Q: The target is the protein component of ribonuclease P from Chloroflexota, or possibly one domain of it: MHKKHRLRANADIERLRREGRSQAHPLLVILMLPNDREISRFGFAVGRRIGNAARRNQIKRRMREAVRHRLARQEVSSGWDVLLIARRPIAEASYQQVDEAIGLLLRRAKLVNEGLL

The starting nanobody, numbered sequentially, is: QVQLVESGGGLVQAGGSLRLSCTASGRTFSIKTMAWFRQAPGKERDRVSAIYLGLGMTWYHDSVKGRFTISRDNAKNTVYLQMNSLKPEDTAVYYCAASLRRGGVRVSNFDYWGQGTQVTVSS

This is the structural model for those sequences.
Amino acid sequence: MHKKHRLRANADIERLRREGRSQAHPLLVILMLPNDREISRFGFAVGRRIGNAARRNQIKRRMREAVRHRLARQEVSSGWDVLLIARRPIAEASYQQVDEAIGLLLRRAKLVNEGLL
Amino acid sequence: QVQLVESGGGLVQAGGSLRLSCTASGRTFSIKTMAWFRQAPGKERDRVSAIYLGLGMTWYHDSVKGRFTISRDNAKNTVYLQMNSLKPEDTAVYYCAASLRRGGVRVSNFDYWGQGTQVTVSS
Repeated sequence: MHKKHRLRANADIERLRREGRSQAHPLLVILMLPNDREISRFGFAVGRRIGNAARRNQIKRRMREAVRHRLARQEVSSGWDVLLIARRPIAEASYQQVDEAIGLLLRRAKLVNEGLL
Repeated sequence: QVQLVESGGGLVQAGGSLRLSCTASGRTFSIKTMAWFRQAPGKERDRVSAIYLGLGMTWYHDSVKGRFTISRDNAKNTVYLQMNSLKPEDTAVYYCAASLRRGGVRVSNFDYWGQGTQVTVSS
């Protein structure tokens, strides 16, 4: 559970869509902006073209879980607002493929903690 | 073990321009983020702009967007703040700050600070 890590406000999501830096993967895209908080926040978008409501909710749940376990292990840098946007191929992806895609995107965006010395 | 030295402050009339510089020395390869903050008399230190080194990403407070530009000269370990169309409300001590992390733009996320340079914008 990561309620404090949820990006909920429409204004914040709209700013992210307008101004966010993107990183793309065949399964999904991330948009990112720095925030003024102590923690990172995450939003998830699955468009109607991806599938029916049940399928979209399943995909959204998988993306949340992939982010949740990384937050629990303190692998993600703090102070970022991030929107994960599903692309059509995600509908045919396994959980493991979704999880690996998110891990790769976070590393490419340099949002992974590198450890403190 | 990072030292920051600001320069370029001064007195300027409203509508004018100034360019602030911040030169980093010491263990500069560890720096992940550099930022400008400002503190007006009687107010708290407030964020102005940031540059995320290695990401090619910049951030601006809404009050300075379109007027201020943050940039970096990698060869000189120097970050600049070009301030155009200055207003009396921009009057403050400007501080350069550096962080070893890529975090949000907050005072608490910055480990190293310069001594500050005064910018005064007259009517």

All structures and binding effects here are predictions and may be mistaken.

In the binder's CDR3, R106 lies against target D36, R37 and E38, with a hydrogen bond to the D36 backbone and a salt bridge to E38. Is R106G expected to increase affinity?

A: Yes, an increase is expected, and this becomes the working design. Glycine only grazes target N35 and D36, but its neighbours gain: binder G104 forms a backbone hydrogen bond with G79, V105 meets P34 as M57 leaves it, and S108 bonds to E38. Glycine probably lets the loop settle better, outweighing the lost salt bridge.

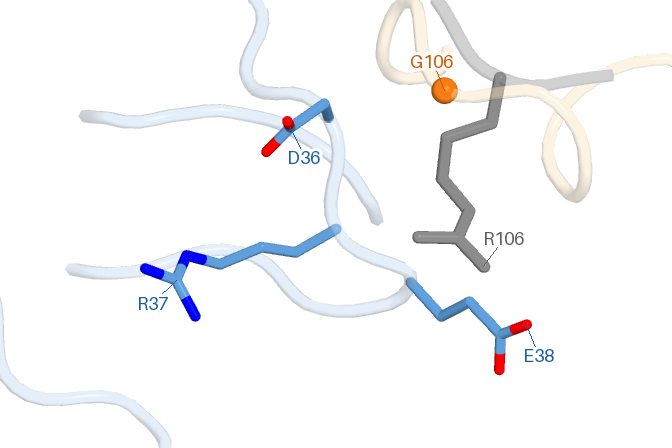
R106G near target D36, R37 and E38, with the old side chain gray, the new orange and the target blue. Dashes in these pictures mark polar contacts in a single prediction; the text goes by what most predictions agree on, which may be fewer bonds.

Q: Binder G103 lightly touches target P34, S78, G79 and W80. Characterise the predicted outcome of G103K.

A: Improved binding is predicted, so K103 is carried forward. Lysine itself only brushes target S77 through W80, while binder R102 gains a backbone hydrogen bond to S77 and G104 gains one to S78. The benefit may come from loop shape more than charge.

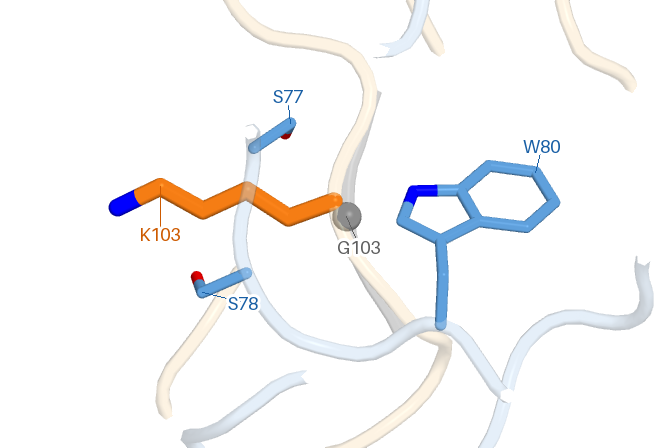
G103K beside target S77, S78 and W80.

Q: Binder Y52, in CDR2, rests on target P34 and W80. In CDR3, R101 meets L116, R102 meets K110 and makes backbone hydrogen bonds to S77 and W80, and S108 bonds to E38. Tell me whether Y52G+R101G+R102T+S108Y should bind better or worse than the working design.

A: Much worse, by prediction. No reliable binding arrangement emerges. Removing the ring at 52 plausibly leaves a hydrophobic gap, but any of these mutations could contribute.

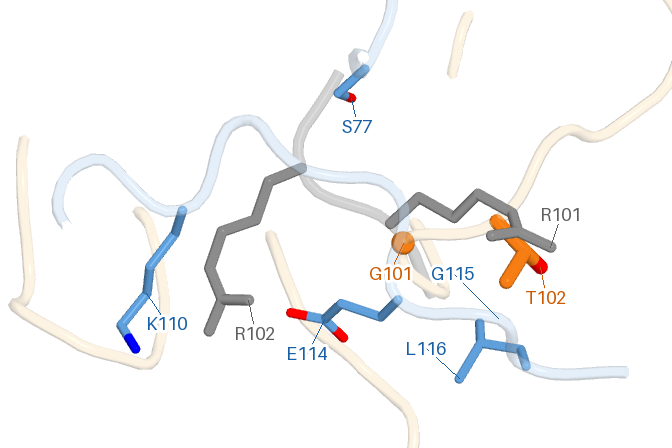
R102T and R101G laid onto the earlier pose, near target S77, K110 and L116.

Q: Binder G56 grazes target R21, L100 grazes L116, and G106 grazes N35 and D36; R102 holds S77, W80 and K110. Is G56F+L100M+R102A+G106A predicted to be a weaker or stronger partner?

A: Much weaker, it appears. F56 and M100 find no lasting contact, and A106 makes only light ones. A102 keeps the backbone bonds but loses target K110. Binder V105 leaves P34, though L55 gains W80. Lost packing may matter, but no single mutation can be blamed.

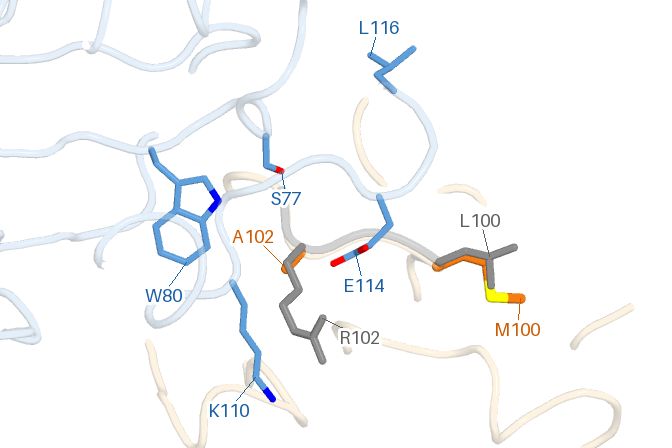
R102A and L100M with target S77, W80, K110 and L116.

Q: Binder Y52 sits against target P34 and W80. I'm tempted to drop Y52F from the panel. Would that mean missing a better binder?

A: No, it is predicted to bind about the same, and the working design keeps tyrosine. Phenylalanine preserves both contacts, although binder R102 loses its bond to S77. The ring seems to do the packing, with no need for the hydroxyl.

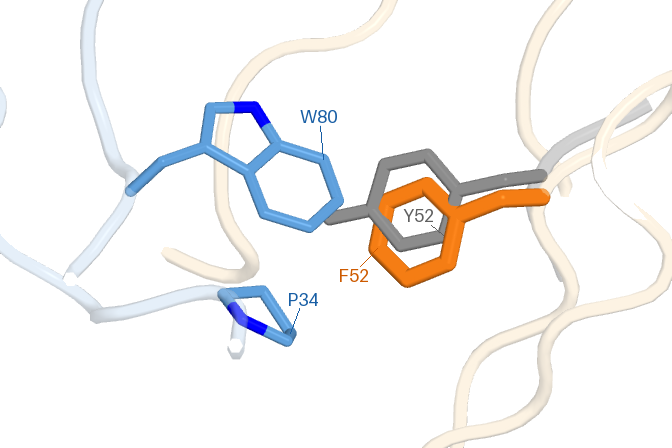
Y52F beside target P34 and W80.

Q: Again binder Y52 rests on target P34 and W80. In CDR3, S99 has no lasting contact, S108 bonds to E38, and N109 skims R37 and S78. Is Y52F+S99G+S108N+N109R expected to increase affinity?

A: Yes, an increase is expected, and all four enter the working design. F52 keeps the ring contacts, R109 lies against target E38 and hydrogen-bonds to S78, and binder L55 gains packing with R21. G99 and N108 make no stable contact, and the R102–S77 and G104–S78 bonds disappear. Since Y52F alone is neutral, the gain probably needs the CDR3 changes, though which is unclear.

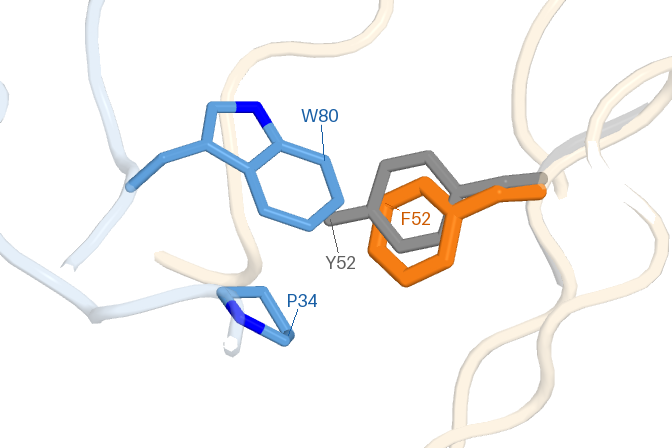
Y52F, one of the variant's mutations, with target P34 and W80.

Q: Binder R101 now just brushes target L117. Characterise the predicted outcome of R101Q.

A: Essentially unchanged binding is predicted, so R101 stays. Glutamine grazes target N113 instead, and binder V105 adds contact with N35. This position seems too peripheral for its charge to matter much.

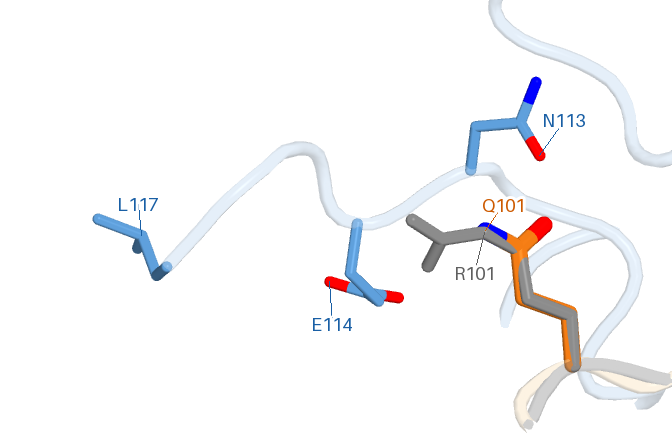
R101Q near target N113, E114 and L117.

Q: Binder F52 covers target P34 and W80. Tell me whether F52T should bind better or worse than the working design.

A: Far worse, the prediction says, with no trustworthy placement on the target. Threonine is short and partly polar, so it probably cannot fill the space a ring occupies against proline and tryptophan.

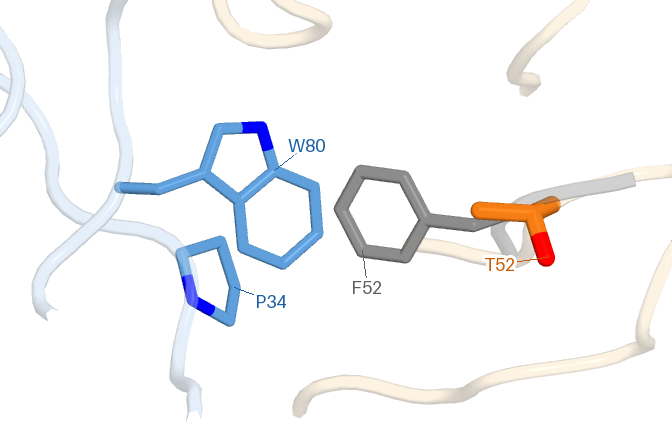
F52T laid onto the earlier pose, beside target P34 and W80.

Q: Binder G54 grazes target K110, while L55 contacts R21, A109 and K110 and makes a backbone hydrogen bond to R21. K103 skims S78 through W80, and V105 lies on P34 and D36, bonding backbone to backbone with N35. Is G54N+L55W+K103Q+V105S predicted to be a weaker or stronger partner?

A: Considerably weaker, it appears, and the complex cannot be modelled reliably. Tryptophan may crowd the leucine's site, and serine offers less hydrophobic surface than valine, but these effects cannot be separated.

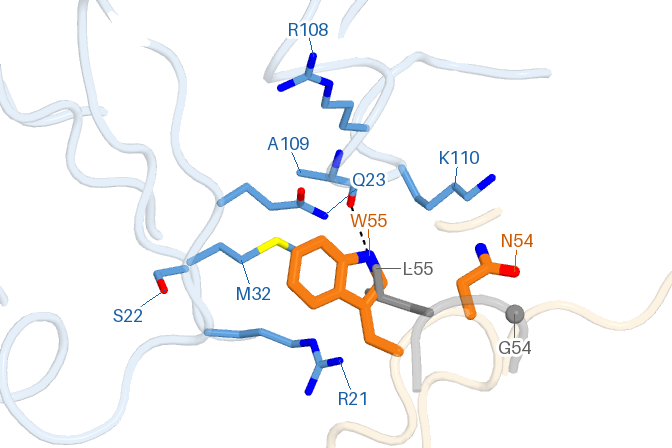
L55W and G54N near target R21, A109 and K110.

Q: Binder W59 rests on target P34, R101 brushes L117, G104 skims P34, N35 and S78 through W80, and R109 engages E38 and S78. Would dropping W59F+R101Q+G104S+R109Y mean missing a better binder?

A: No, drop it; predicted binding declines sharply, leaving no dependable pose. R101Q is neutral alone, so suspicion falls on the others, perhaps the smaller ring at 59 or the added side chain at 104.

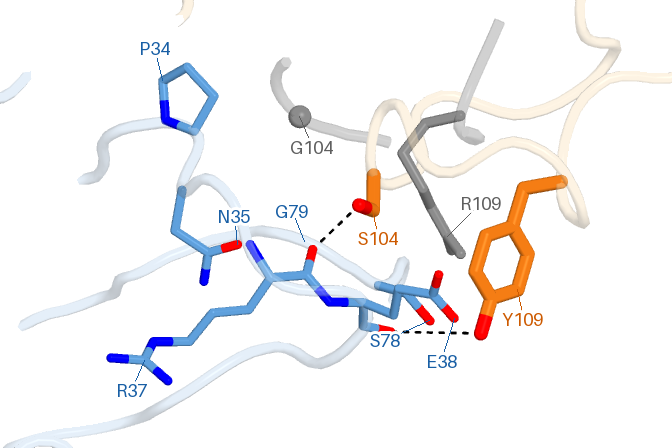
G104S and R109Y with target P34, N35, E38, S78 and G79.

Q: Binder F52 contacts target P34 and W80. Is F52Y expected to increase affinity?

A: No; a large decrease is expected. The binder shifts, and tyrosine keeps target P34 but loses W80. Framework R47 trades its D36 salt bridge for a bond to the N35 backbone, L55 moves from R21 to W80, and M57 gains P34. The two rings are about equivalent with the earlier CDR3, so the altered loop may leave less tolerance for a hydroxyl. A neutral swap need not stay neutral as its surroundings change.

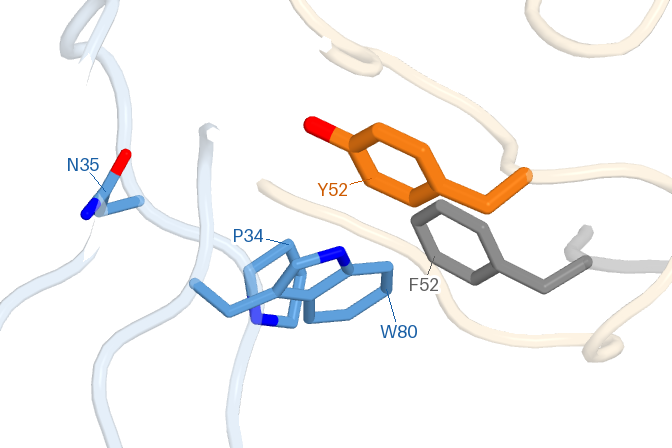
F52Y near target P34, N35 and W80.

Q: Binder G104 lies lightly against target P34, N35, S78, G79 and W80. Characterise the predicted outcome of G104H.

A: Severely impaired binding is predicted. The pose moves, and histidine instead touches and hydrogen-bonds to target Q74. Binder M57 gains M32, and W59 and R47 reach N35, but the R47–D36 salt bridge and R102–W80 bond are lost. The original niche probably has no room for a ring.

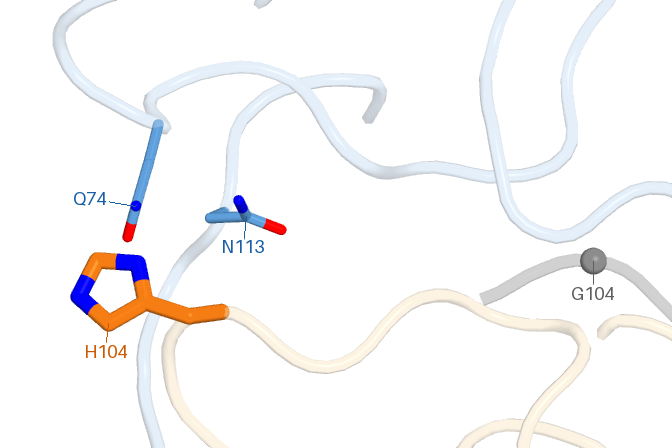
G104H near target Q74 and N113, with the old binder laid onto the new pose.

Q: Binder G54, G56 and G106 make glancing contacts with target K110, R21, and N35 and D36, respectively. M57 nestles against R21, L33 and W80. Tell me whether G54Y+G56S+M57Y+G106Y should bind better or worse.

A: Much worse in the prediction, which finds no convincing complex. The bulky tyrosines could crowd the interface, and replacing glycines could strain the loops, but the individual effects are unknown.

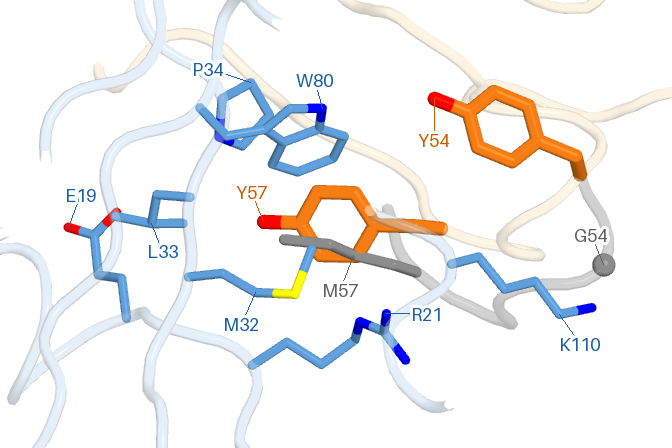
M57Y and G54Y with target R21, L33, W80 and K110.

Q: Binder G56 only grazes target R21. Is G56R predicted to be a weaker or stronger partner?

A: Apparently neither, so glycine stays. R56 makes a backbone hydrogen bond to target R21, while binder L55 loses its packing there. The new side chain probably points into solvent, which would explain why its size is tolerated.

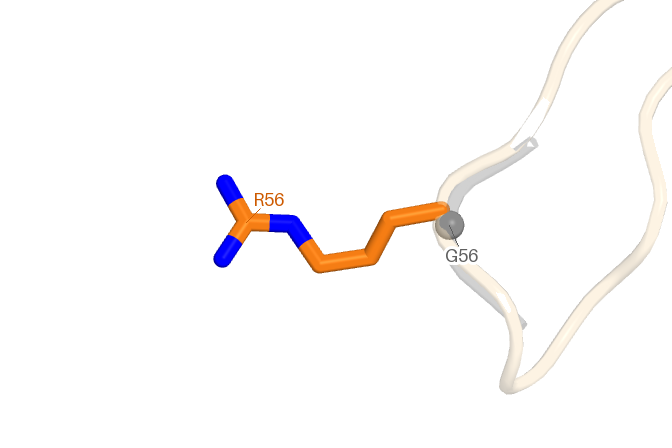
G56R, with no target residue close enough to be drawn.

Q: Binder V105 lies on target P34 and D36 and shares a backbone hydrogen bond with N35. If I drop V105G, do I miss a better binder?

A: No, drop it; predicted binding falls steeply. Glycine keeps the N35 bond but loses the packing, and the framework salt bridges from R47 to target D36 and D62 to target R15 vanish. Binder R102 also nears the like charge of K110. New L55–W80 and G104–S78 contacts do not compensate. Valine's side chain seems to help seat the whole binder.

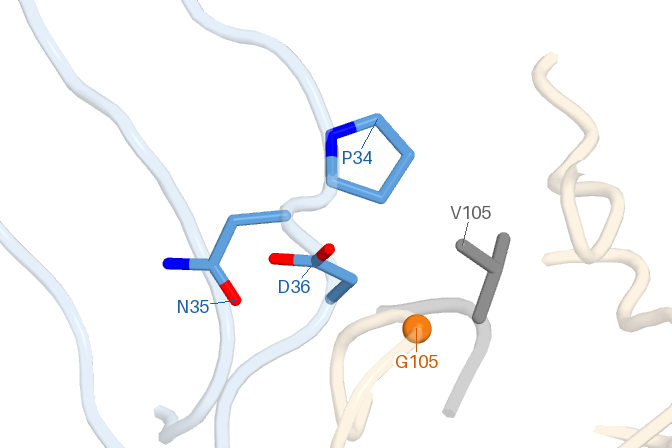
V105G beside target P34, N35 and D36.

Q: Binder W59 leans on target P34. Is W59L expected to increase affinity?

A: No; a large decrease is expected, with no reliable docking. Leucine is hydrophobic too, but probably cannot replace the broad, flat face that tryptophan offers proline.

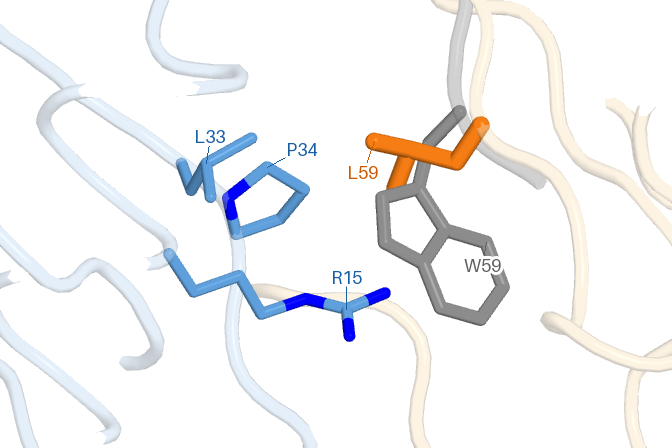
W59L near target R15, L33 and P34.

Q: Binder R109 lies against target E38 and hydrogen-bonds to S78. Characterise the predicted outcome of R109G.

A: Roughly unchanged binding is predicted, and R109 stays. Glycine makes no lasting contact, but binder N108 picks up a hydrogen bond to target E38 and V105 meets N35. These may compensate, and the arginine's contacts appear dispensable.

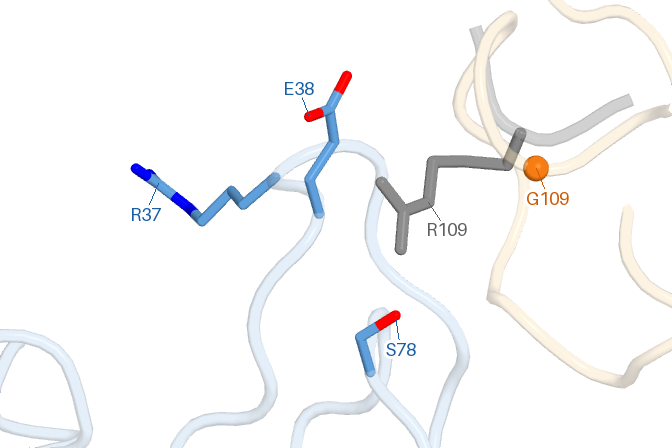
R109G near target R37, E38 and S78.

Q: Binder G104 skims target P34, N35 and S78 through W80. Tell me whether G104P should bind better or worse.

A: Far worse, by prediction, and no credible pose remains. Proline adds bulk, restricts the backbone and removes its amide hydrogen. Together with the histidine result, this suggests the site needs glycine's small size or flexibility.

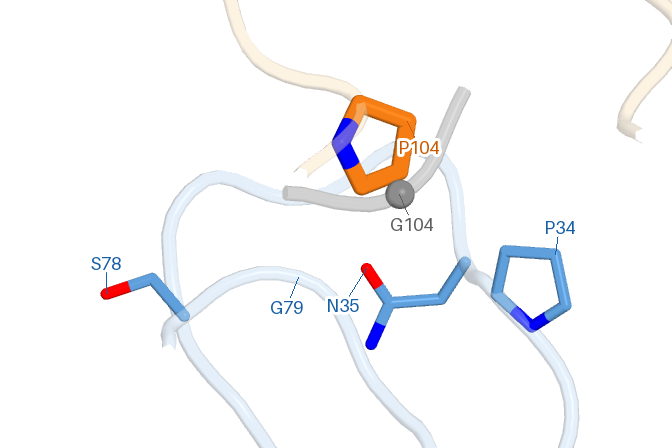
G104P with target P34, N35, S78 and G79.

Q: Which design is best overall?

A: The one carrying Y52F+S99G+G103K+R106G+S108N+N109R, predicted to bind far better than the start, with a confidently modelled interface: QVQLVESGGGLVQAGGSLRLSCTASGRTFSIKTMAWFRQAPGKERDRVSAIFLGLGMTWYHDSVKGRFTISRDNAKNTVYLQMNSLKPEDTAVYYCAAGLRRKGVGVNRFDYWGQGTQVTVSS

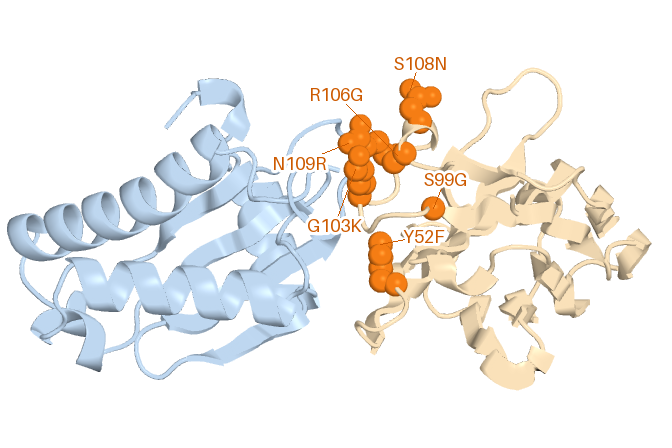
The final complex, with the target pale blue, the binder pale orange and the changed side chains as orange spheres.

Q: What does this target want from a binder?

A: The predictions favor hydrophobic cover for target P34 and W80: phenylalanine at binder 52, tryptophan at 59 and valine at 105. L55 and M57 extend that cover toward target R21, though neither is varied alone. CDR3 adds backbone hydrogen bonds from 102 to W80 and from 105 to N35. Framework R47, D62 and K65 pair with target D36, R15 and E19, respectively, although their individual importance is untested.

The predictions also favor glycine at binder 104, glycine over arginine at 106, and lysine over glycine at 103. Positions 56, 101 and 109 each tolerate the one substitution made there alone. They disfavor shrinking 52, 59 or 105, adding bulk or rigidity at 104, and restoring the hydroxyl at 52 alongside the final CDR3.